Minibinder substitutions against a Methanobrevibacter ArsR-type protein

An exposed phenylalanine, set on a strand near several lysines and arginines, was the most distinctive residue of this site. The target was an HTH arsR-type domain-containing protein from Methanobrevibacter, and the binder was a 68-residue minibinder with two helices. No binding measurements entered this review; every structure and outcome was predicted.

Target sequence: MSKVCEIKSIRNEIVEEVSKKMLPEEKYYESSNTFKILSDFNRVRIIDALNIGELCVCELSLLLDMSQSAISHQLRLLRNNDIVKFRKEDKKVYYSLNDFKITELIEKVRNIE

Starting binder sequence: MTLREQKNAEYNRIQSEKLDVYDEEIERRRAAGEDVSEEDKNELLAELLDLAPPETDEVEAEIERAAQ

The two are predicted to dock like this:
Amino acid sequence: MSKVCEIKSIRNEIVEEVSKKMLPEEKYYESSNTFKILSDFNRVRIIDALNIGELCVCELSLLLDMSQSAISHQLRLLRNNDIVKFRKEDKKVYYSLNDFKITELIEKVRNIE
Amino acid sequence: MTLREQKNAEYNRIQSEKLDVYDEEIERRRAAGEDVSEEDKNELLAELLDLAPPETDEVEAEIERAAQ
Repeated sequence: MSKVCEIKSIRNEIVEEVSKKMLPEEKYYESSNTFKILSDFNRVRIIDALNIGELCVCELSLLLDMSQSAISHQLRLLRNNDIVKFRKEDKKVYYSLNDFKITELIEKVRNIE
Repeated sequence: MTLREQKNAEYNRIQSEKLDVYDEEIERRRAAGEDVSEEDKNELLAELLDLAPPETDEVEAEIERAAQ
């Protein structure tokens, strides 16, 4: 075989080392999904409100100036991702945070100096 | 009454009916001697309020339907 000038655009040893230290794919799906959930103006406001107090759809609707159906849609997404939970009391359904790690992440973003 | 207020009133009326159905079903189960756990209550309530337990794909599909 003739000698060929090798211009390495890829450093195999560092690539292998980085590959071994990377996480399983599911961890990247999890973190990516968390950021997707947080990338909405209204959802972050709902999360903050529920971090302060337990609220029903009508209270959130009034607080955030959104229709009750729009609030309910966002709450469904948050509940399906285990971020909020609900309980029924008489003729009302009250929502609260289920996962407080999400508020810790939001707080860290806000505290960037 | 504004349009938003009319839509909210309709939403509340529908949700109140769903909660009545929930109460009736829980009462039926207790009258039949069934043990109704908190998990059973949460599952029933989620189904009635369109808060069905999701797979990730189901959540994405509902978002697409709501966007139409």

The phenylalanine was the target's Phe86. In the starting model, the binder's second helix covered it and Val93 and reached on to Arg76. The first helix ran from the target's loop at Asp65, past Gln68 and Ser72, to Lys88 and Lys91. Each mutant was built on the running best and compared with it, and every substitution refers to the binder.

Mutant 1. Status of Pro53→Arg/Glu60→Asp: predicted affinity stayed about level with the running best, which was still the starting design. Neither second-helix position had held a steady contact with the target. The pose shifted, but Arg53 found no partner and Asp60 only grazed the target's Ser69. The substitutions were not kept.

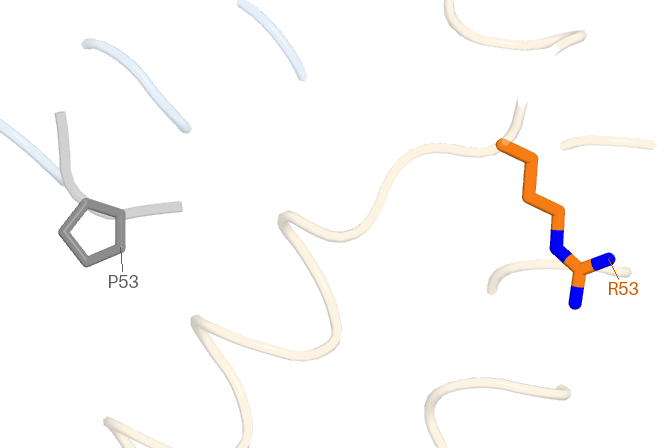
Pro53→Arg, with the old binder overlaid on the new pose and no target residue near enough to draw; close-ups show old side chains in gray, new ones in orange and target residues in blue. These views use one predicted model apiece and draw its polar contacts as dashes; the text follows the consensus of the predictions, so the two can differ.

Mutant 2. For predicted binding to the target, Val59→Ala/Glu60→Asn was beneficial. Neither second-helix position touched the target steadily before or after. The pose moved and the binder's Tyr11 lost its packing against the target's Ser69, so the contacts at the substituted sites did not explain the gain. Both substitutions were carried forward.

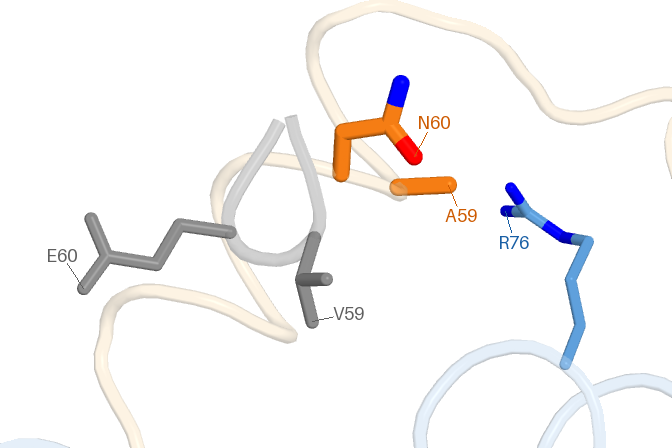
Val59→Ala/Glu60→Asn near the target's Arg76, with the old binder overlaid on the new pose.

Mutant 3. Swapped into the running best, Arg4→Lys/Gln15→Leu impaired predicted binding. Arg4, early in the first helix, had formed a salt bridge with the target's Asp65, hydrogen-bonded to its backbone and packed along Asp65, Met66 and Ser67. In a shifted pose, lysine kept only the salt bridge, while Leu15 lost the faint contact that Gln15 had made with the target's Val93. Charge alone may have been a poor replacement for arginine's broad, flat guanidinium group, although the second substitution confounded that reading. Neither was kept.

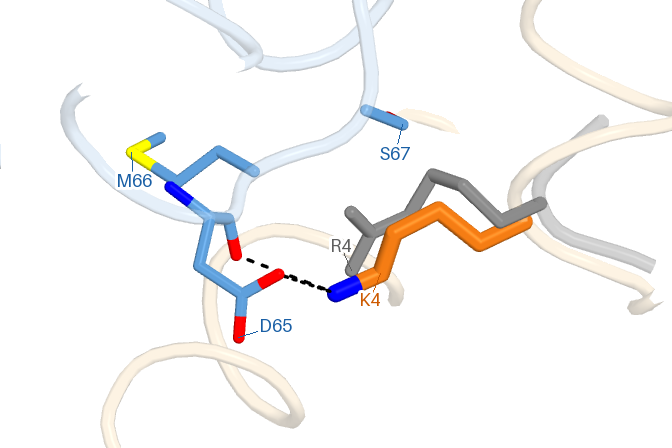
Arg4→Lys beside the target's Asp65, Met66 and Ser67.

Mutant 4. The binder carrying Arg4→Gln/Asp20→Gly was predicted to underperform the running best. It could not be placed reliably on the target, so its new contacts were unknown. The substitutions removed the charges that had paired Arg4 with the target's Asp65 and Asp20 with its Lys91, and glycine also tends to destabilize a helix. Any of these effects could have contributed, and the mutant was dropped.

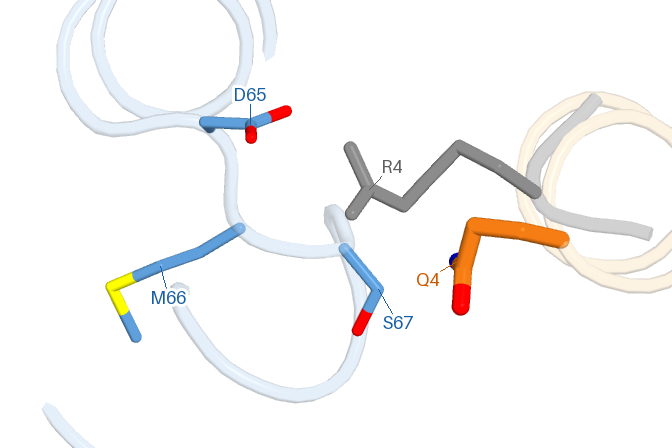
Arg4→Gln with the target's Asp65, Met66 and Ser67.

Mutant 5. Modelling Arg4→His/Tyr22→Arg suggested much poorer binding, with no dependable pose. Histidine, shorter than arginine and mostly neutral, was unlikely to reproduce the contacts with the target's Asp65 loop. Farther along the first helix, Tyr22 had rested against the target's Lys88, where an arginine would have brought like charges together. The running best stood.

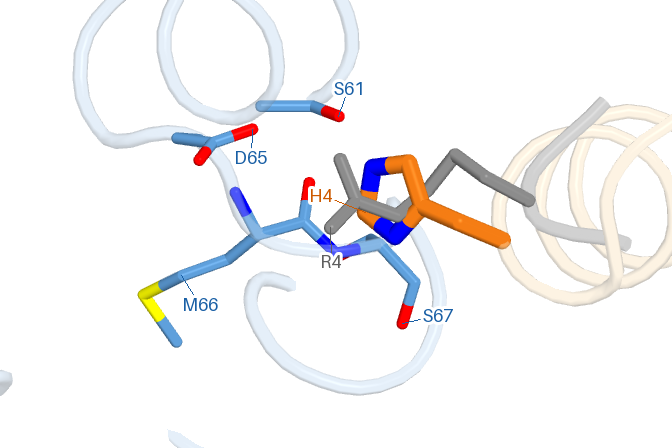
Arg4→His overlaid on the earlier pose, with the target's Ser61, Asp65, Met66 and Ser67.

Mutant 6. Status of Arg4→Met/Tyr11→Phe/Glu27→Ala/Glu64→Asp: computed affinity was roughly unchanged. Met4 gave up arginine's polar contacts but still packed on the target's Met66. Phe11 lost the tyrosine's hydrogen bond to the target's Ser72, yet still covered Val57, Gln68 and Ser72 and added Ser69. Positions 27 and 64 had no lasting target contact in either form. Neither the salt bridge at position 4 nor the hydroxyl at position 11 appeared indispensable, though gains and losses may have cancelled. The set was not adopted.

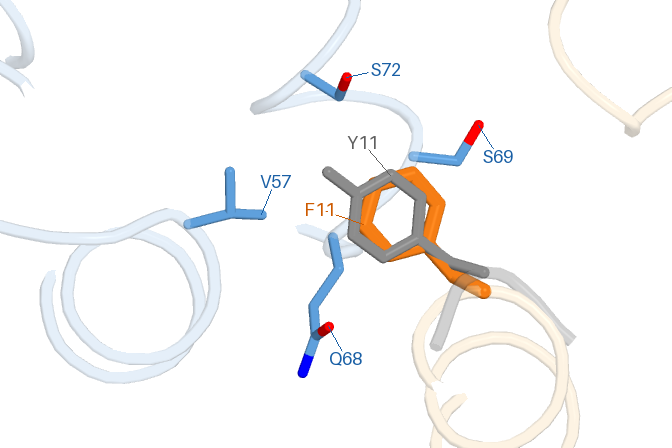
Tyr11→Phe against the target's Val57, Gln68, Ser69 and Ser72.

Mutant 7. In the prediction, Pro54→Glu/Ile63→Phe was harmful to binding. Pro54, in the second helix, had packed on the target's Arg76, whereas Ile63 had made no regular contact. Glutamate might have been expected to suit a neighbouring arginine, but no trustworthy pose emerged to show whether it did or whether the bulkier Phe63 interfered. The contacts left the loss unexplained, and both were discarded.

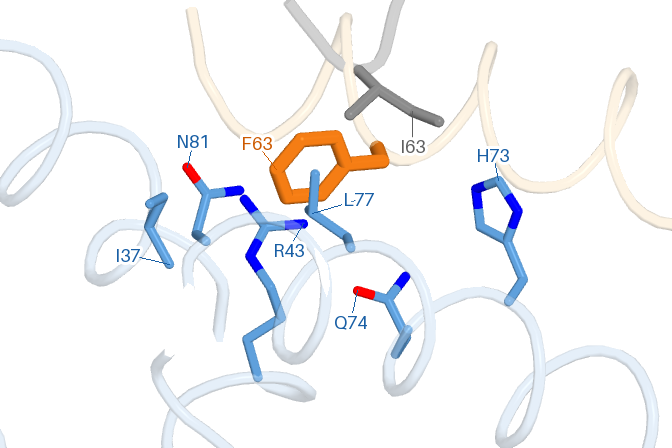
Ile63→Phe overlaid on the earlier pose, with target residues including Ile37, Arg43, His73 and Leu77.

Mutant 8. Introduced into the running best, Tyr11→Gln/Asp50→Trp weakened predicted binding and left the pose uncertain. Gln11 removed the ring that had lain over the target's Val57, Gln68 and Ser72. In the second helix, Asp50 had packed on the target's Arg76 and formed a salt bridge with Arg79, which a large neutral tryptophan could not do. Either loss was a plausible cause, and neither substitution was retained.

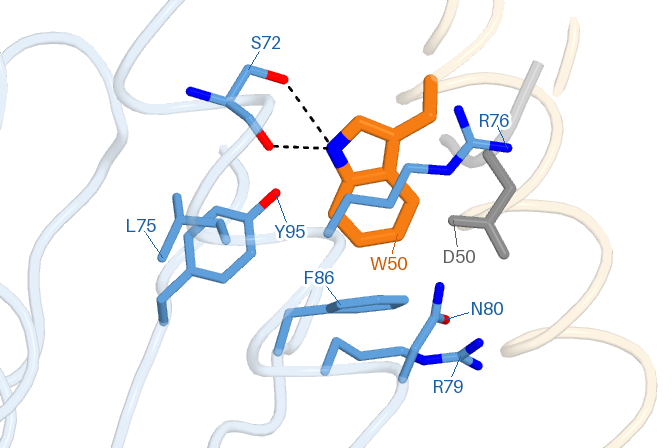
Asp50→Trp among target residues including Arg76, Arg79, Asn80 and Phe86.

Mutant 9. With Tyr22→Phe/Ala46→Asp, the binder fell far below the running best in predicted binding. No reliable complex was obtained. Phe22 preserved the ring that had met the target's Lys88 and lacked only the hydroxyl. Ala46, however, had sat against the target's Phe86, and burying a carboxylate against an aromatic ring is usually costly. Asp46 was therefore the likelier cause, though it was not tested alone. The pair was rejected.

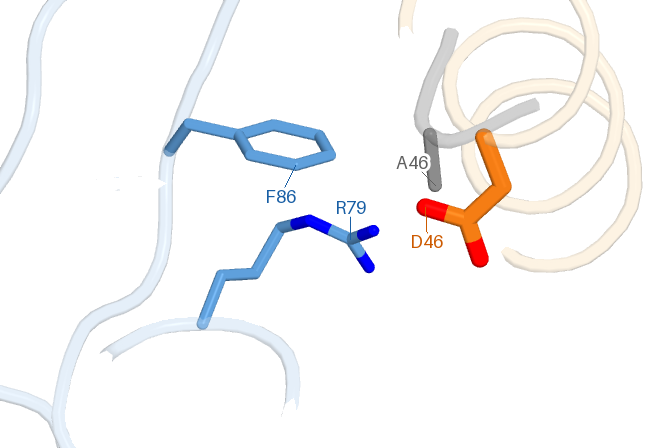
Ala46→Asp overlaid on the earlier pose, with the target's Arg79 and Phe86.

Mutant 10. Evaluation of Asp20→Gly/Leu45→Tyr/Leu49→Ile/Ile63→Phe predicted far poorer binding, without a settled pose. Leu45 and Leu49, a turn apart on the second helix, had covered the target's Phe86 and Val93, with Leu45 also reaching Lys88. A larger tyrosine and a β-branched isoleucine may have spoiled that fit. The mutant also removed the charge facing the target's Lys91 and enlarged the non-contacting residue 63, so no single cause could be assigned. None was kept.

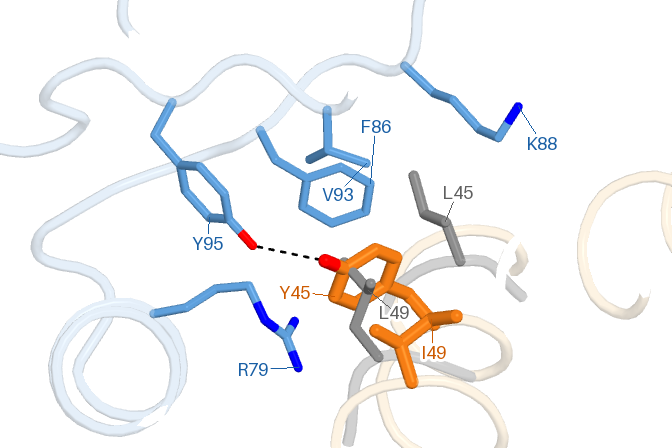
Leu45→Tyr/Leu49→Ile with target residues including Phe86, Lys88 and Val93.

Mutant 11. Status of Leu45→Val/Pro54→Ala: predicted affinity diminished sharply, and the binder's placement became unreliable. Both substitutions trimmed side chains that had packed on the target, Leu45 on Phe86, Lys88 and Val93, and Pro54 on Arg76. Valine is hydrophobic but shorter than leucine and less favourable in a helix. Taken with mutant 10, this hinted that shape mattered at position 45. The running best was unchanged.

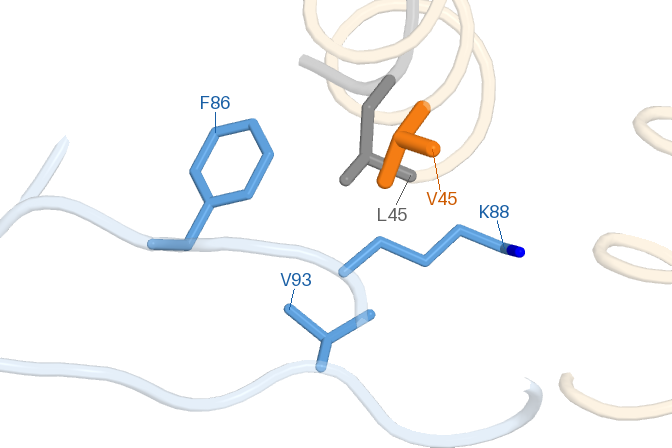
Leu45→Val facing the target's Phe86, Lys88 and Val93.

Mutant 12. For modelled binding, Arg4→Pro/Asp23→Ser/Glu55→Arg/Ala67→Glu was severely harmful. The pose was too uncertain to read. Proline removed the side chain that had engaged the target's Asp65 loop and may have disturbed the start of the first helix. Ser23 could not replace the salt bridges from Asp23 to the target's Lys88 and Lys91. Glu55 and Ala67 had lacked stable target contacts, making the first-helix changes the more natural suspects. The whole set was dropped.

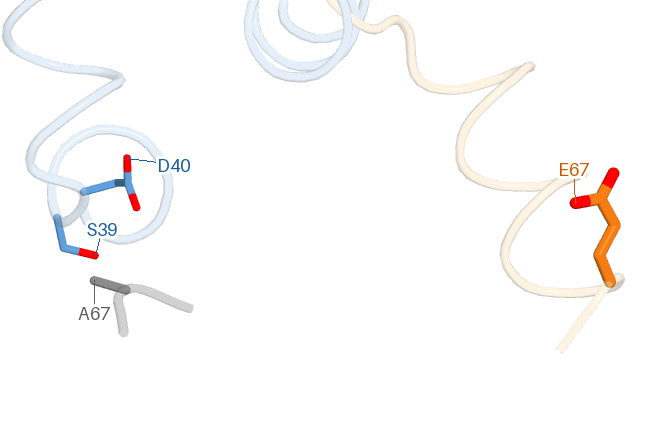
Ala67→Glu overlaid on the earlier pose, with the target's Ser39 and Asp40.

Mutant 13. Placed in the running best, Tyr11→Phe/Tyr22→His/Ala31→Gly/Asn42→Tyr boosted predicted binding. In the second helix, Tyr42 packed on the target's Phe86, which Asn42 had only brushed. His22 exchanged the tyrosine's packing on the target's Lys88 for a hydrogen bond, and the backbone of the binder's Leu19 gained a hydrogen bond to the same lysine. Phe11 behaved as in mutant 6, trading the Ser72 hydrogen bond for packing on Ser69, and position 31 stayed clear of the target. Aromatic cover for Phe86 and polar contact with Lys88 were reasonable explanations, but neither was isolated. All four substitutions were carried forward.

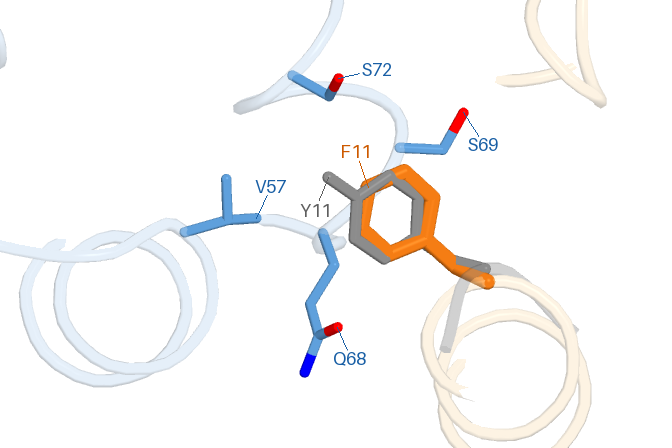
Tyr11→Phe with the target's Val57, Gln68, Ser69 and Ser72.

Mutant 14. The version carrying Asp20→Tyr/His22→Glu was predicted to bind far less well than the running best. It had no credible pose. Tyr20 removed the charge paired with the target's Lys91, and Glu22 replaced the histidine that had hydrogen-bonded to Lys88. Glutamate could in principle have paired with that lysine, but moving the negative charge along the helix evidently did not preserve the predicted fit. Neither was kept.

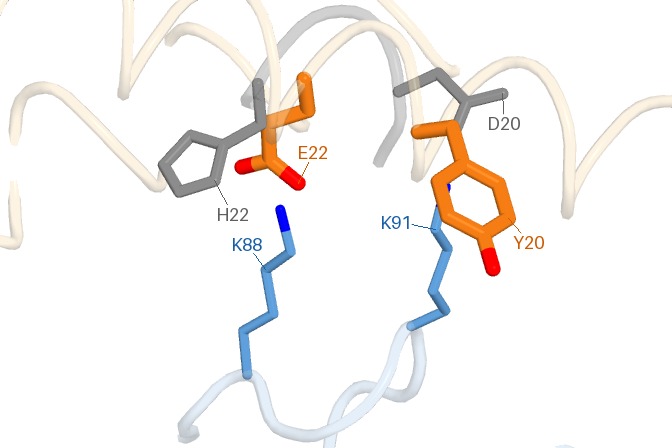
Asp20→Tyr/His22→Glu overlaid on the earlier pose, with the target's Lys88 and Lys91.

Mutant 15. Modelling Asp20→Gly/Leu45→Phe/Asp50→Tyr/Leu51→Tyr pointed to much weaker binding and gave no well-defined complex. Asp20 had paired with the target's Lys91, and Asp50 by then paired with both Arg76 and Arg79. Leu45 had packed on the target's Phe86 and Lys88, while Leu51 had only skimmed Arg76. Removing acids from this basic surface while adding three rings probably cost both charge complementarity and fit. The mutant was set aside.

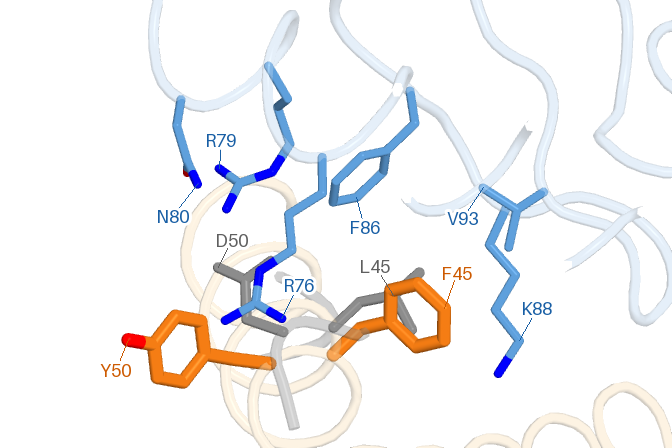
Leu45→Phe/Asp50→Tyr overlaid on the earlier pose, with target residues including Arg76, Arg79, Phe86 and Lys88.

Mutant 16. Status of Leu19→Asn/Leu49→Met: expected affinity fell steeply, with no secure placement on the target. From the first helix, Leu19 had packed on the target's Lys88, Lys91 and Val93, besides its backbone hydrogen bond to Lys88. Leu49 had met Phe86 and Val93 from the second helix. Polar asparagine was likely a poor partner for valine and the aliphatic stems of lysines, although the more flexible Met49 may also have contributed. Both leucines stayed.

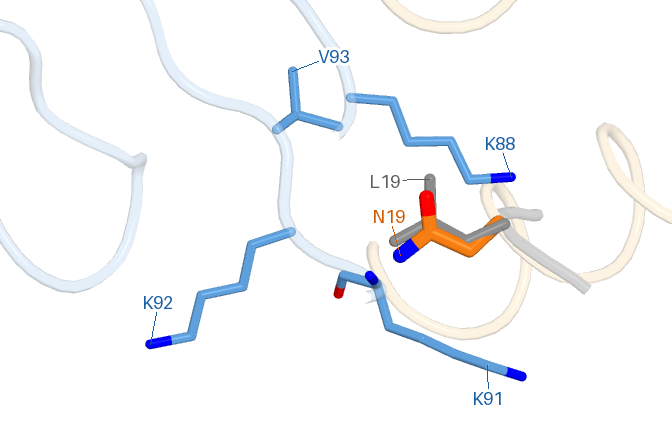
Leu19→Asn overlaid on the earlier pose, with the target's Lys88, Lys91, Lys92 and Val93.

Mutant 17. For predicted binding to the target, Asn8→Asp/Pro54→Asp was strongly beneficial. Asp8, in the first helix, kept the asparagine's packing on the target's Gln68 and its hydrogen bond to that residue's backbone. Pro54 no longer had a steady contact in the running best, whereas Asp54 formed a salt bridge with the target's Arg76. The binder's Ala46 gained packing on Arg79, and its Pro53 on Ser72. Arg4 moved its backbone-directed hydrogen bond from the target's Asp65 to Met66, and the Leu19 hydrogen bond to Lys88 was lost. The new salt bridge was the most visible explanation, but Asp54 was not tested alone, and mutant 7 had lost ground with glutamate there, in a different background and alongside Phe63. Both substitutions were kept.

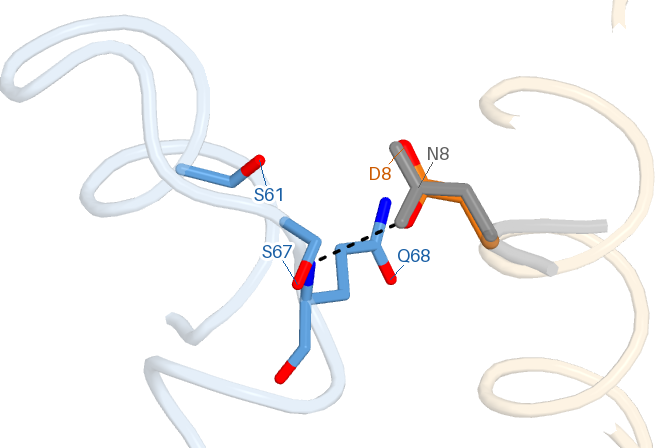
Asn8→Asp beside the target's Ser61, Ser67 and Gln68.

Mutant 17 was the best design overall, with a confidently modelled interface and far better predicted binding than the start. It combined Asn8→Asp/Tyr11→Phe/Tyr22→His/Ala31→Gly/Asn42→Tyr/Pro54→Asp/Val59→Ala/Glu60→Asn.

Final binder sequence: MTLREQKDAEFNRIQSEKLDVHDEEIERRRGAGEDVSEEDKYELLAELLDLAPDETDEANAEIERAAQ

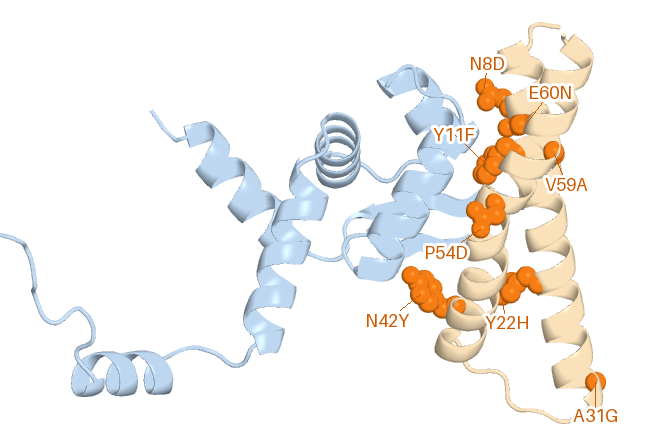
The whole final complex, with the target in pale blue, the binder in pale orange and side chains that differ from the start as orange spheres.

The predictions favoured a close-fitting, largely nonpolar cover for the target's Phe86 and Val93, supplied by the binder's Leu19, Tyr42, Leu45, Ala46 and Leu49. Around it they favoured partners for the target's basic residues: Asp20 for Lys91, His22 and Asp23 for Lys88, Asp50 for Arg79 and Asp54 for Arg76. Along the target's helical face, the binder's Phe11 lay on Val57, Gln68 and Ser72, its Asp8 and Asn12 hydrogen-bonded to Gln68, and its Pro53 and Asp57 met His73. Arg4 held the target's Asp65 loop, with methionine the only replacement seen without a predicted loss.

Since every mutant combined substitutions, the cautions were inferences. The predictions disfavoured removing the acids at binder positions 20, 23 and 50, replacing the leucines at 19, 45 and 49, losing the ring at 11, putting a charge at 46 against the target's Phe86, or putting arginine at 22 beside its Lys88.